Scientist: The surface this nanobody covers is a greasy patch of strands and flanking helices, with charged side chains along its rim. The target is the putative bacterial regulatory protein A2X58_05315: MLNNIVNIGYGNMVMAAKVVAVLSPDSAPMRRLKDEAKERKMLIDATQGRKTRAIIITDSDHIILSAVQVETLMQRFSSREDE

The starting nanobody, numbered sequentially rather than by an antibody scheme, is: QVQLQESGGGLVQAGGSLRLSCAASGNISSFKFVGWYRQAPGKEREFVAGIITRRITLYADSVKGRFTISRDNAKNTVYLQMNSLKPEDTAVYYCAVARLFSAESLGTIDYWGQGTQVTVSS

Co-folded model of the target and the binder:
């Protein structure tokens, strides 16, 4: 069972049930995905200007940039599934 | 539970085409990620293509422009159309579903299919 909300850095929260993927920002497909989201006004920058360490994709096609590492975010999204 | 069964593999000459199908038993509506991976002998299983959302589909760079993933929700089936096949596409192809997809490891995949062999001869 997923958490209702999850902290993705700097007090920003996301509804866990709306998240589909958590990905590393380091690949060419991810760069293209970010550029396309920005053009469509679907990019949300939650990094506070820090290095992007994760890309979060929601079921509404929003792309959220987070400075929290992928492994940490996955732990936060997964920790409630076993409760 | 969910069971996934791939079909459509086989032997094909370079430049040819194959269409893979993945039939799912059970309800996969809660699995937002559906996708294809492949594994060549002696290599790690690698991502090929995936549907993340209705608007977002991802492809590995090595197959972009040649492969197309699609799904038919009424038939509970996922497809991979593979065109312009090359010998380096030779692998066992696996269909996969996940509630939450992460590119960091294969461990986030909830269910795997049994695999179907694709062999591309020169």
């Amino acid at each position: 069972m997923l958490n209702n909300i999850v902290n993705i850095g700097y007090g920003n929260m996301v509804m866990a049930a709306k998240v589909v993927a958590v990905l590393s920002p380091d690949s060419a497909p991810m760069r293209r995905l970010k550029d396309e989201a920005k053009e469509r006004k679907m990019l949300i920058d939650a990094t506070q200007g820090r290095k992007t360490r994760a890309i979060i994709i929601t079921d509404s096609d929003h792309i959220i940039l987070s400075a929290v590492q992928v492994e940490t975010l996955m732990q936060r999204f997964s920790s409630r599934e076993d409760e | 539970q969910v069971q996934l069964q791939e079909s459509g593999g086989g032997l094909v000459q370079a430049g040819g085409s194959l269409r893979l199908s993945c039939a799912a038993s059970g309800n996969i509506s809660s699995f937002k990620f559906v996708g294809w991976y492949r594994q060549a002998p002696g290599k790690e299983r690698e991502f090929v293509a995936g549907i993340i959302t209705r608007r977002i589909t991802l492809y590995a760079d090595s197959v972009k422009g040649r492969f197309t993933i699609s799904r038919d929700n009424a038939k509970n089936t996922v497809y991979l159309q593979m065109n312009s096949l090359k010998p380096e596409d030779t692998a066992v192809y696996y269909c996969a579903v996940a509630r939450l997809f992460s590119a960091e490891s294969l461990g986030t995949i909830d269910y795997w299919g049994q695999g179907t062999q694709v062999t591309v001869s020169s």

Colleague: Every structure and effect on binding here is a computed estimate, untested by experiment. Swaps are always in the binder, and each mutant is compared with the parent sequence, the best design so far.

Scientist: Take Y59N, F101L and S102T. Y59 grazes target P29. In CDR3, F101 pairs its backbone with target V20 and V22 and rests on A21 and L23, while S102 hydrogen-bonds to the target's V22 backbone and touches M74. Would this mutant improve our hit?

Colleague: No, it is a predicted setback. It has no reliable placement, so contacts cannot explain the loss.

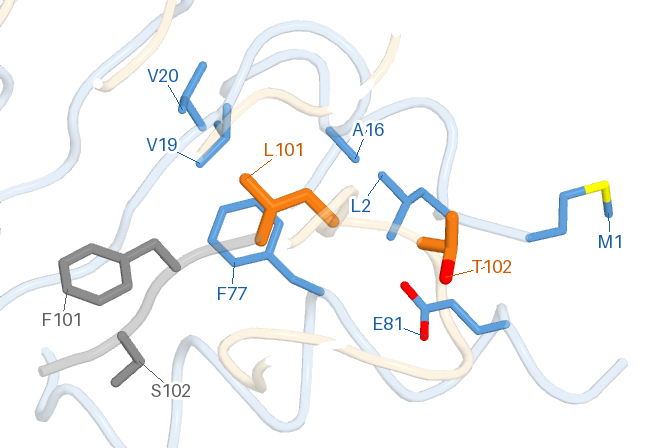
F101L and S102T overlaid on the parent's pose near target V19, V20 and F77, with old side chains gray, new ones orange and target residues blue. Here and below, any dashes link polar atoms that lie close in one sampled model; a bond that most other predictions lack is treated as absent in the text.

Scientist: In CDR2, R55 forms a salt bridge with target D61 but lies near positive R40. A103 skims target V22 and L23. After R55K, F101W and A103M, how well does it bind?

Colleague: Far better, by prediction, so this becomes the parent sequence. K55 makes a backbone hydrogen bond to target D61, shedding both the salt bridge and the closeness to R40. W101 keeps the old contacts, and M103 still only skims. Less repulsion and a broader ring may help, but the credit is shared.

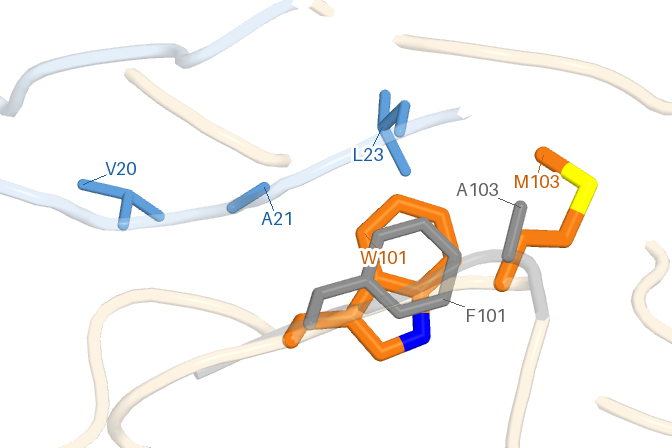
F101W and A103M near target V20, A21 and L23.

Scientist: K55 holds target D61, I56 lies against target L33, I57 and D61, and R99 brushes target V19 and V20. Does K55Y with I56L and R99Y gain or lose affinity?

Colleague: It loses a great deal of predicted affinity. Y55 lacks the hydrogen bond, L56 keeps only target L33, and Y99 hardly touches. CDR2's grip probably loosens.

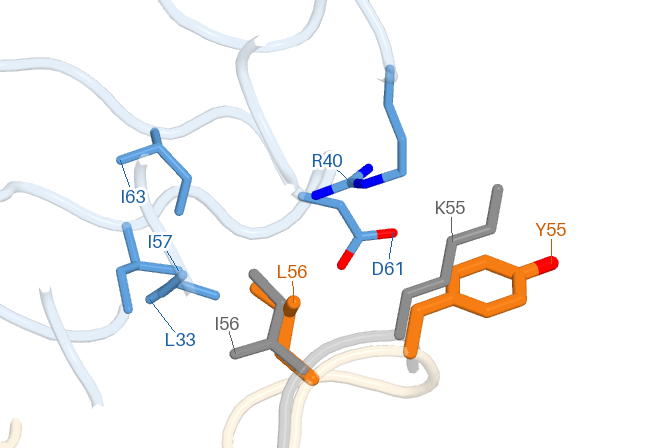
I56L and K55Y near target L33, I57 and D61.

Scientist: I52 in CDR2 sits on target V20 and I57. What happens with I52L, W101F and S102N, the latter two at the backbone pairing?

Colleague: Predicted binding goes down. L52 trades target I57 for A21, F101 keeps the pairing, and N102 misses the hydrogen bond to target V22. Any of them could contribute.

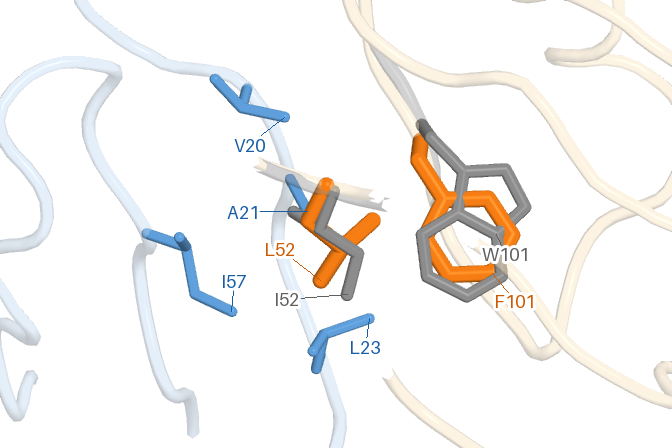
W101F and I52L near target V20, L23 and I57.

Scientist: K32 in CDR1 forms a salt bridge with target D59, hydrogen-bonds to the A17 backbone and touches V20. Does K32S, with I56L and W101L at their greasy contacts, give better affinity?

Colleague: No, much poorer in the model, with no dependable pose. Disturbing all three loops may be too much.

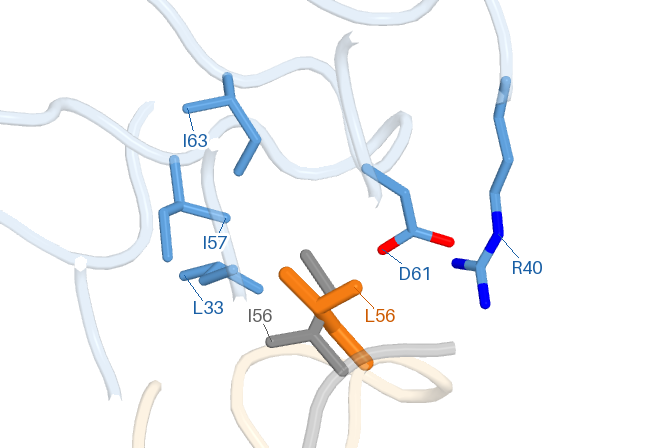
I56L near target L33, I57 and D61.

Scientist: T53 hydrogen-bonds to target D61. How does T53R alone change affinity?

Colleague: It is predicted to lower it sharply, and the docking becomes uncertain. Arginine complements the acid's charge, but probably cannot fit where a small hydroxyl group serves.

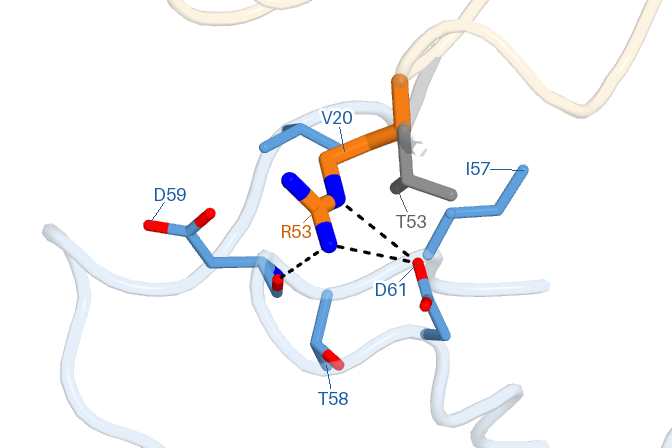
T53R near target D59 and D61.

Scientist: E104 grazes target S24 and V70. Would E104D improve our hit, alongside K55R at target D61 and W101F at target L23?

Colleague: No, the prediction is a setback. R55 loses the hydrogen bond and approaches target R40 again, which may cost something. F101 keeps its contacts, and D104 grazes only target S24.

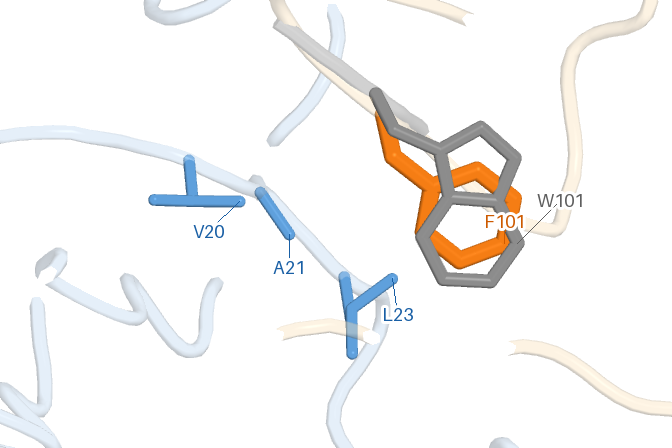
W101F near target V20, A21 and L23.

Scientist: F33 in CDR1 only brushes target V20. After F33H, how well does it bind?

Colleague: Much less well, by prediction. H33 makes no lasting contact. So small a contact hardly explains the drop; phenylalanine may support the binder's own loops.

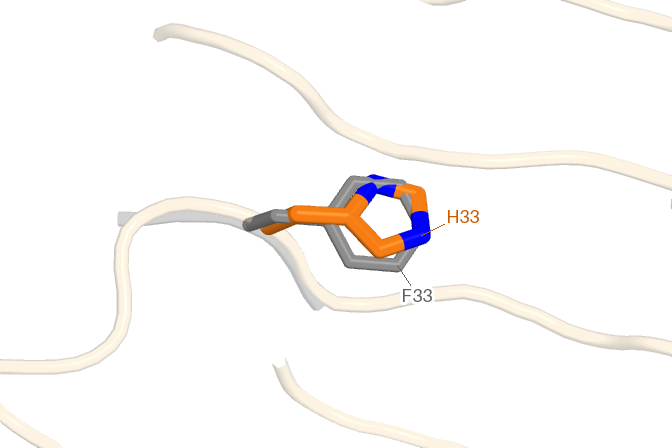
F33H, with no target residue close enough to draw.

Scientist: Does I56M with R99L gain or lose affinity? The first sits against target L33, I57 and D61, the second at the fringe of target V19 and V20.

Colleague: It loses heavily in the model and finds no trustworthy pose. Being hydrophobic may not be enough at 56, though R99L could equally be responsible.

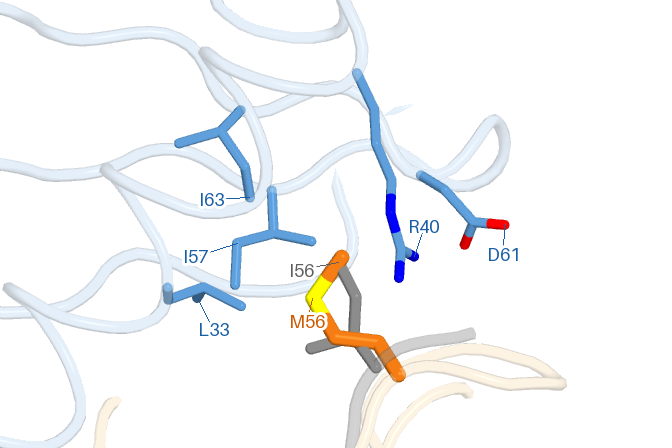
I56M near target L33, I57 and D61.

Scientist: K55 bonds to target D61, while S102 and T108 both touch target M74. What happens with K55D, S102E and T108N?

Colleague: Predicted binding falls steeply, with no convincing placement. One acid beside target D61 and another beside a greasy methionine are plausible liabilities.

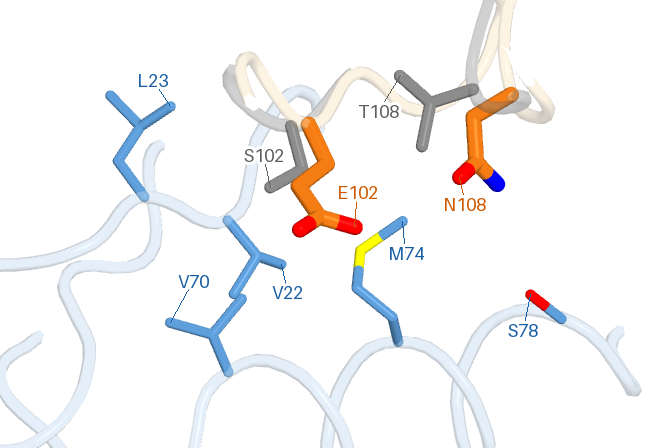
S102E and T108N near target V22, V70 and M74.

Scientist: Does I52L alone, over target V20 and I57, give better affinity?

Colleague: Yes, better predicted affinity, and it is carried into the parent sequence. L52 touches the same two residues, so its branching may simply fit better. The earlier loss with I52L therefore likely involved its companion swaps.

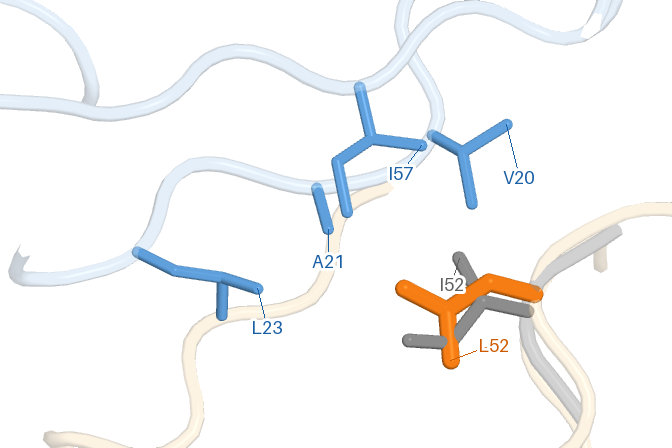
I52L near target V20 and I57.

Scientist: How does K32S with L52I change affinity? K32 holds target A17 and D59, and L52 covers target V20 and I57.

Colleague: The model says it lowers it. S32 keeps only target V20, I52 keeps only target I57, and binder K55 lets go of target D61. Undoing the leucine and losing the salt bridge may both matter.

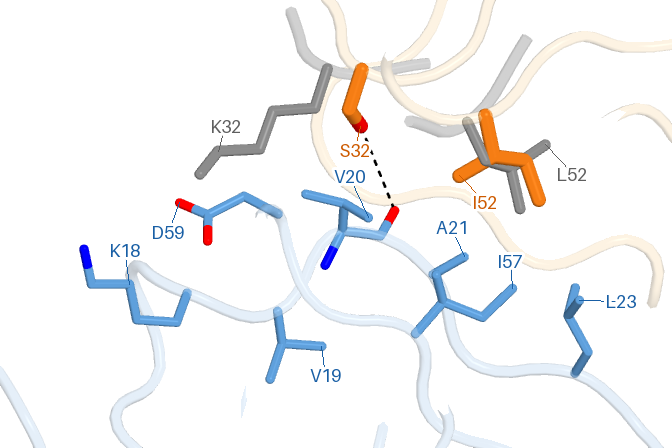
L52I and K32S near target V20, I57 and D59.

Scientist: L100 nestles against target V19, M74 and F77. Would L100V improve our hit, with L52S and I56V at the greasy CDR2 contacts?

Colleague: No, it is a large predicted setback without a credible pose. All three side chains shrink, probably leaving the patch underfilled.

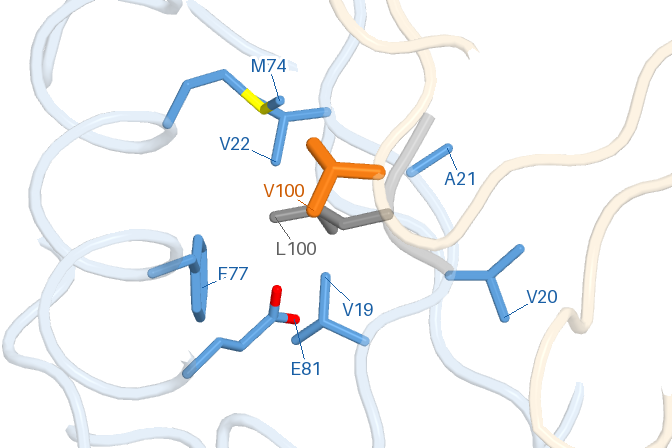
L100V overlaid on the parent's pose near target V19, M74 and F77.

Scientist: I56 now touches target L33 and D61. After I56E, how well does it bind?

Colleague: Far less well, by prediction. E56 keeps target L33 and gains a salt bridge with R40, but sits near the target's acidic E36 and D61. Binder K55 also loses its hydrogen bond. Repulsion apparently outweighs the new bridge.

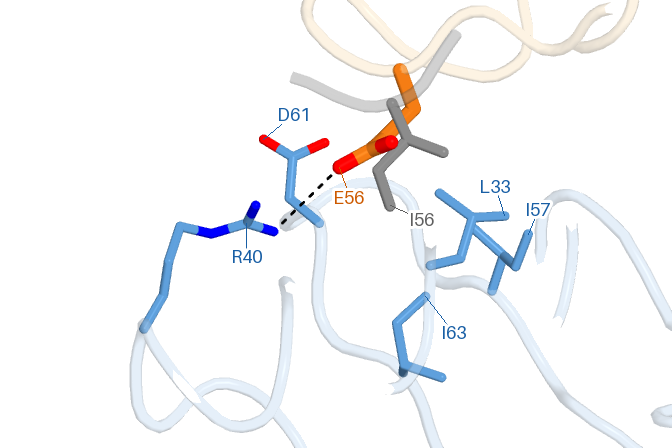
I56E near target L33, R40 and D61.

Scientist: A98 has no regular target contact, while L100 and W101 cover the greasy patch. Does A98G with L100I and W101F gain or lose affinity?

Colleague: It loses much of its predicted affinity, and its placement is unclear. Glycine may loosen CDR3 while the other swaps alter its fit.

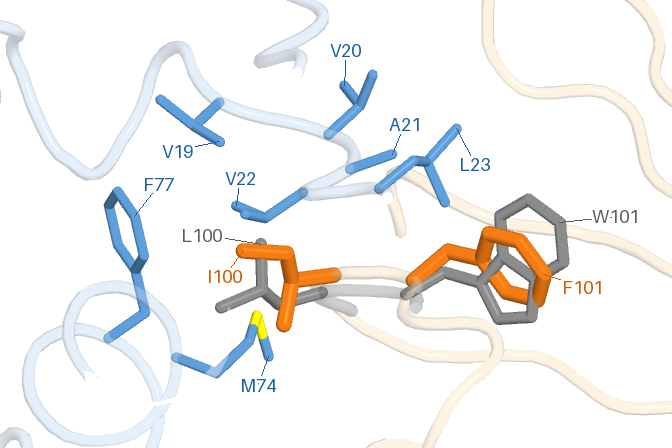
L100I and W101F near target L23, M74 and F77.

Scientist: E104 now rests on target S24. What happens with E104S, plus L52I and L100Q at their hydrophobic contacts?

Colleague: Modelled binding drops a long way, with no reliable pose. A polar amide probably suits target V19, M74 and F77 poorly, though it is not tested alone.

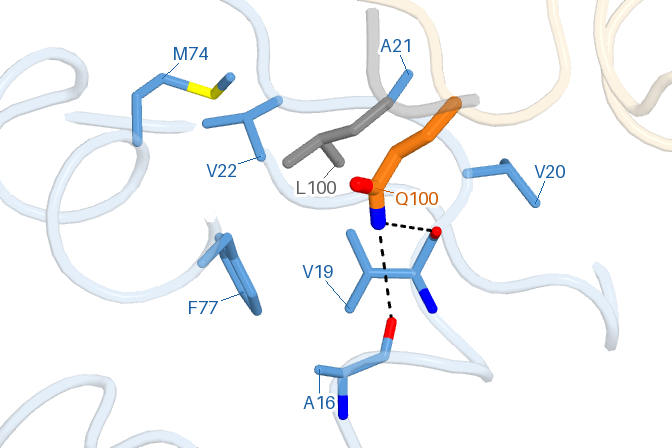
L100Q near target V19, M74 and F77.

Scientist: M103 skims target L23. Does M103L give better affinity, with K55R at target D61 and W101F at the paired strand?

Colleague: No, poorer predicted affinity. L103 settles against target L23, but R55 meets target R40 and loses its hydrogen bond, and binder L52 slips off target I57. K55R and W101F have now lost together twice, which points toward that pair.

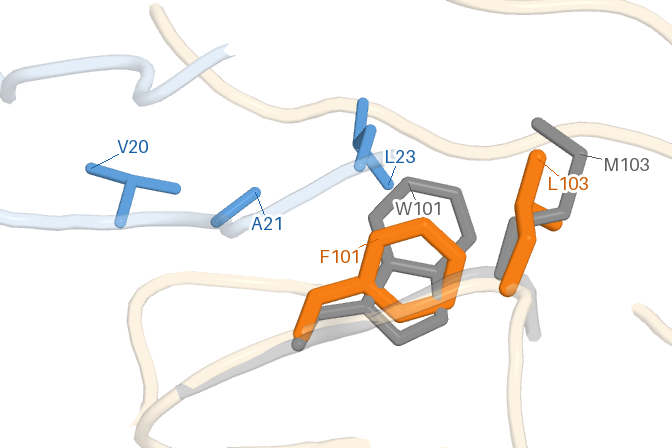
W101F and M103L near target A21 and L23.

Scientist: S102 bonds to the target's V22 backbone and touches M74, and E104 rests on target S24. How does S102N with E104D change affinity?

Colleague: It raises predicted affinity, so both swaps are kept. This time N102 preserves the hydrogen bond as well as the methionine contact, while D104 barely reaches target S24. The contacts do not explain the gain.

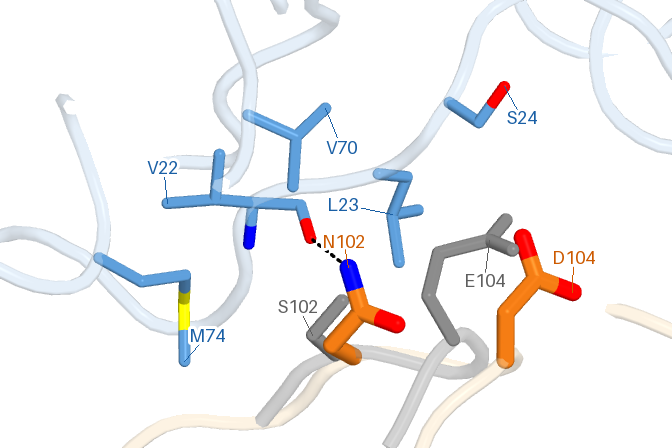
S102N and E104D near target V22, S24 and M74.

Scientist: Which design comes out best?

Colleague: That one, predicted to bind far better than the start, with a confidently modelled interface. It carries I52L, R55K, F101W, S102N, A103M and E104D: QVQLQESGGGLVQAGGSLRLSCAASGNISSFKFVGWYRQAPGKEREFVAGILTRKITLYADSVKGRFTISRDNAKNTVYLQMNSLKPEDTAVYYCAVARLWNMDSLGTIDYWGQGTQVTVSS

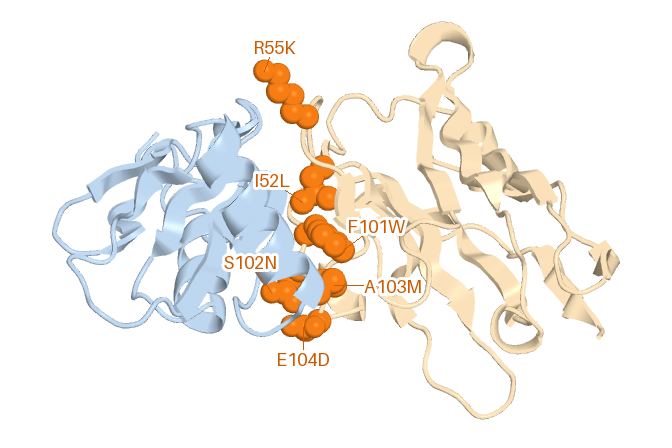
The final complex, with the target pale blue, the binder pale orange and changed side chains as orange spheres.

Scientist: What does this target want from a binder?

Colleague: The predictions favor a CDR3 that pairs its backbone with target V20 and V22. Binder L100 fills the patch around target M74 and F77, W101 covers target A21 and L23, and a small polar residue at 102 bonds to the target backbone. In CDR2, they favor L52 and I56 for greasy packing, with T53, R54 and K55 holding target D61. Binder K32 pairs with target D59, and F33 is worth keeping despite its slight contact.

They disfavor arginine at 53, glutamate at 56 and histidine at 33, each costly alone. Combined swaps also argue, less firmly, against arginine at 55 near target R40, smaller side chains at 101, and shrinking the hydrophobic anchors or making them polar.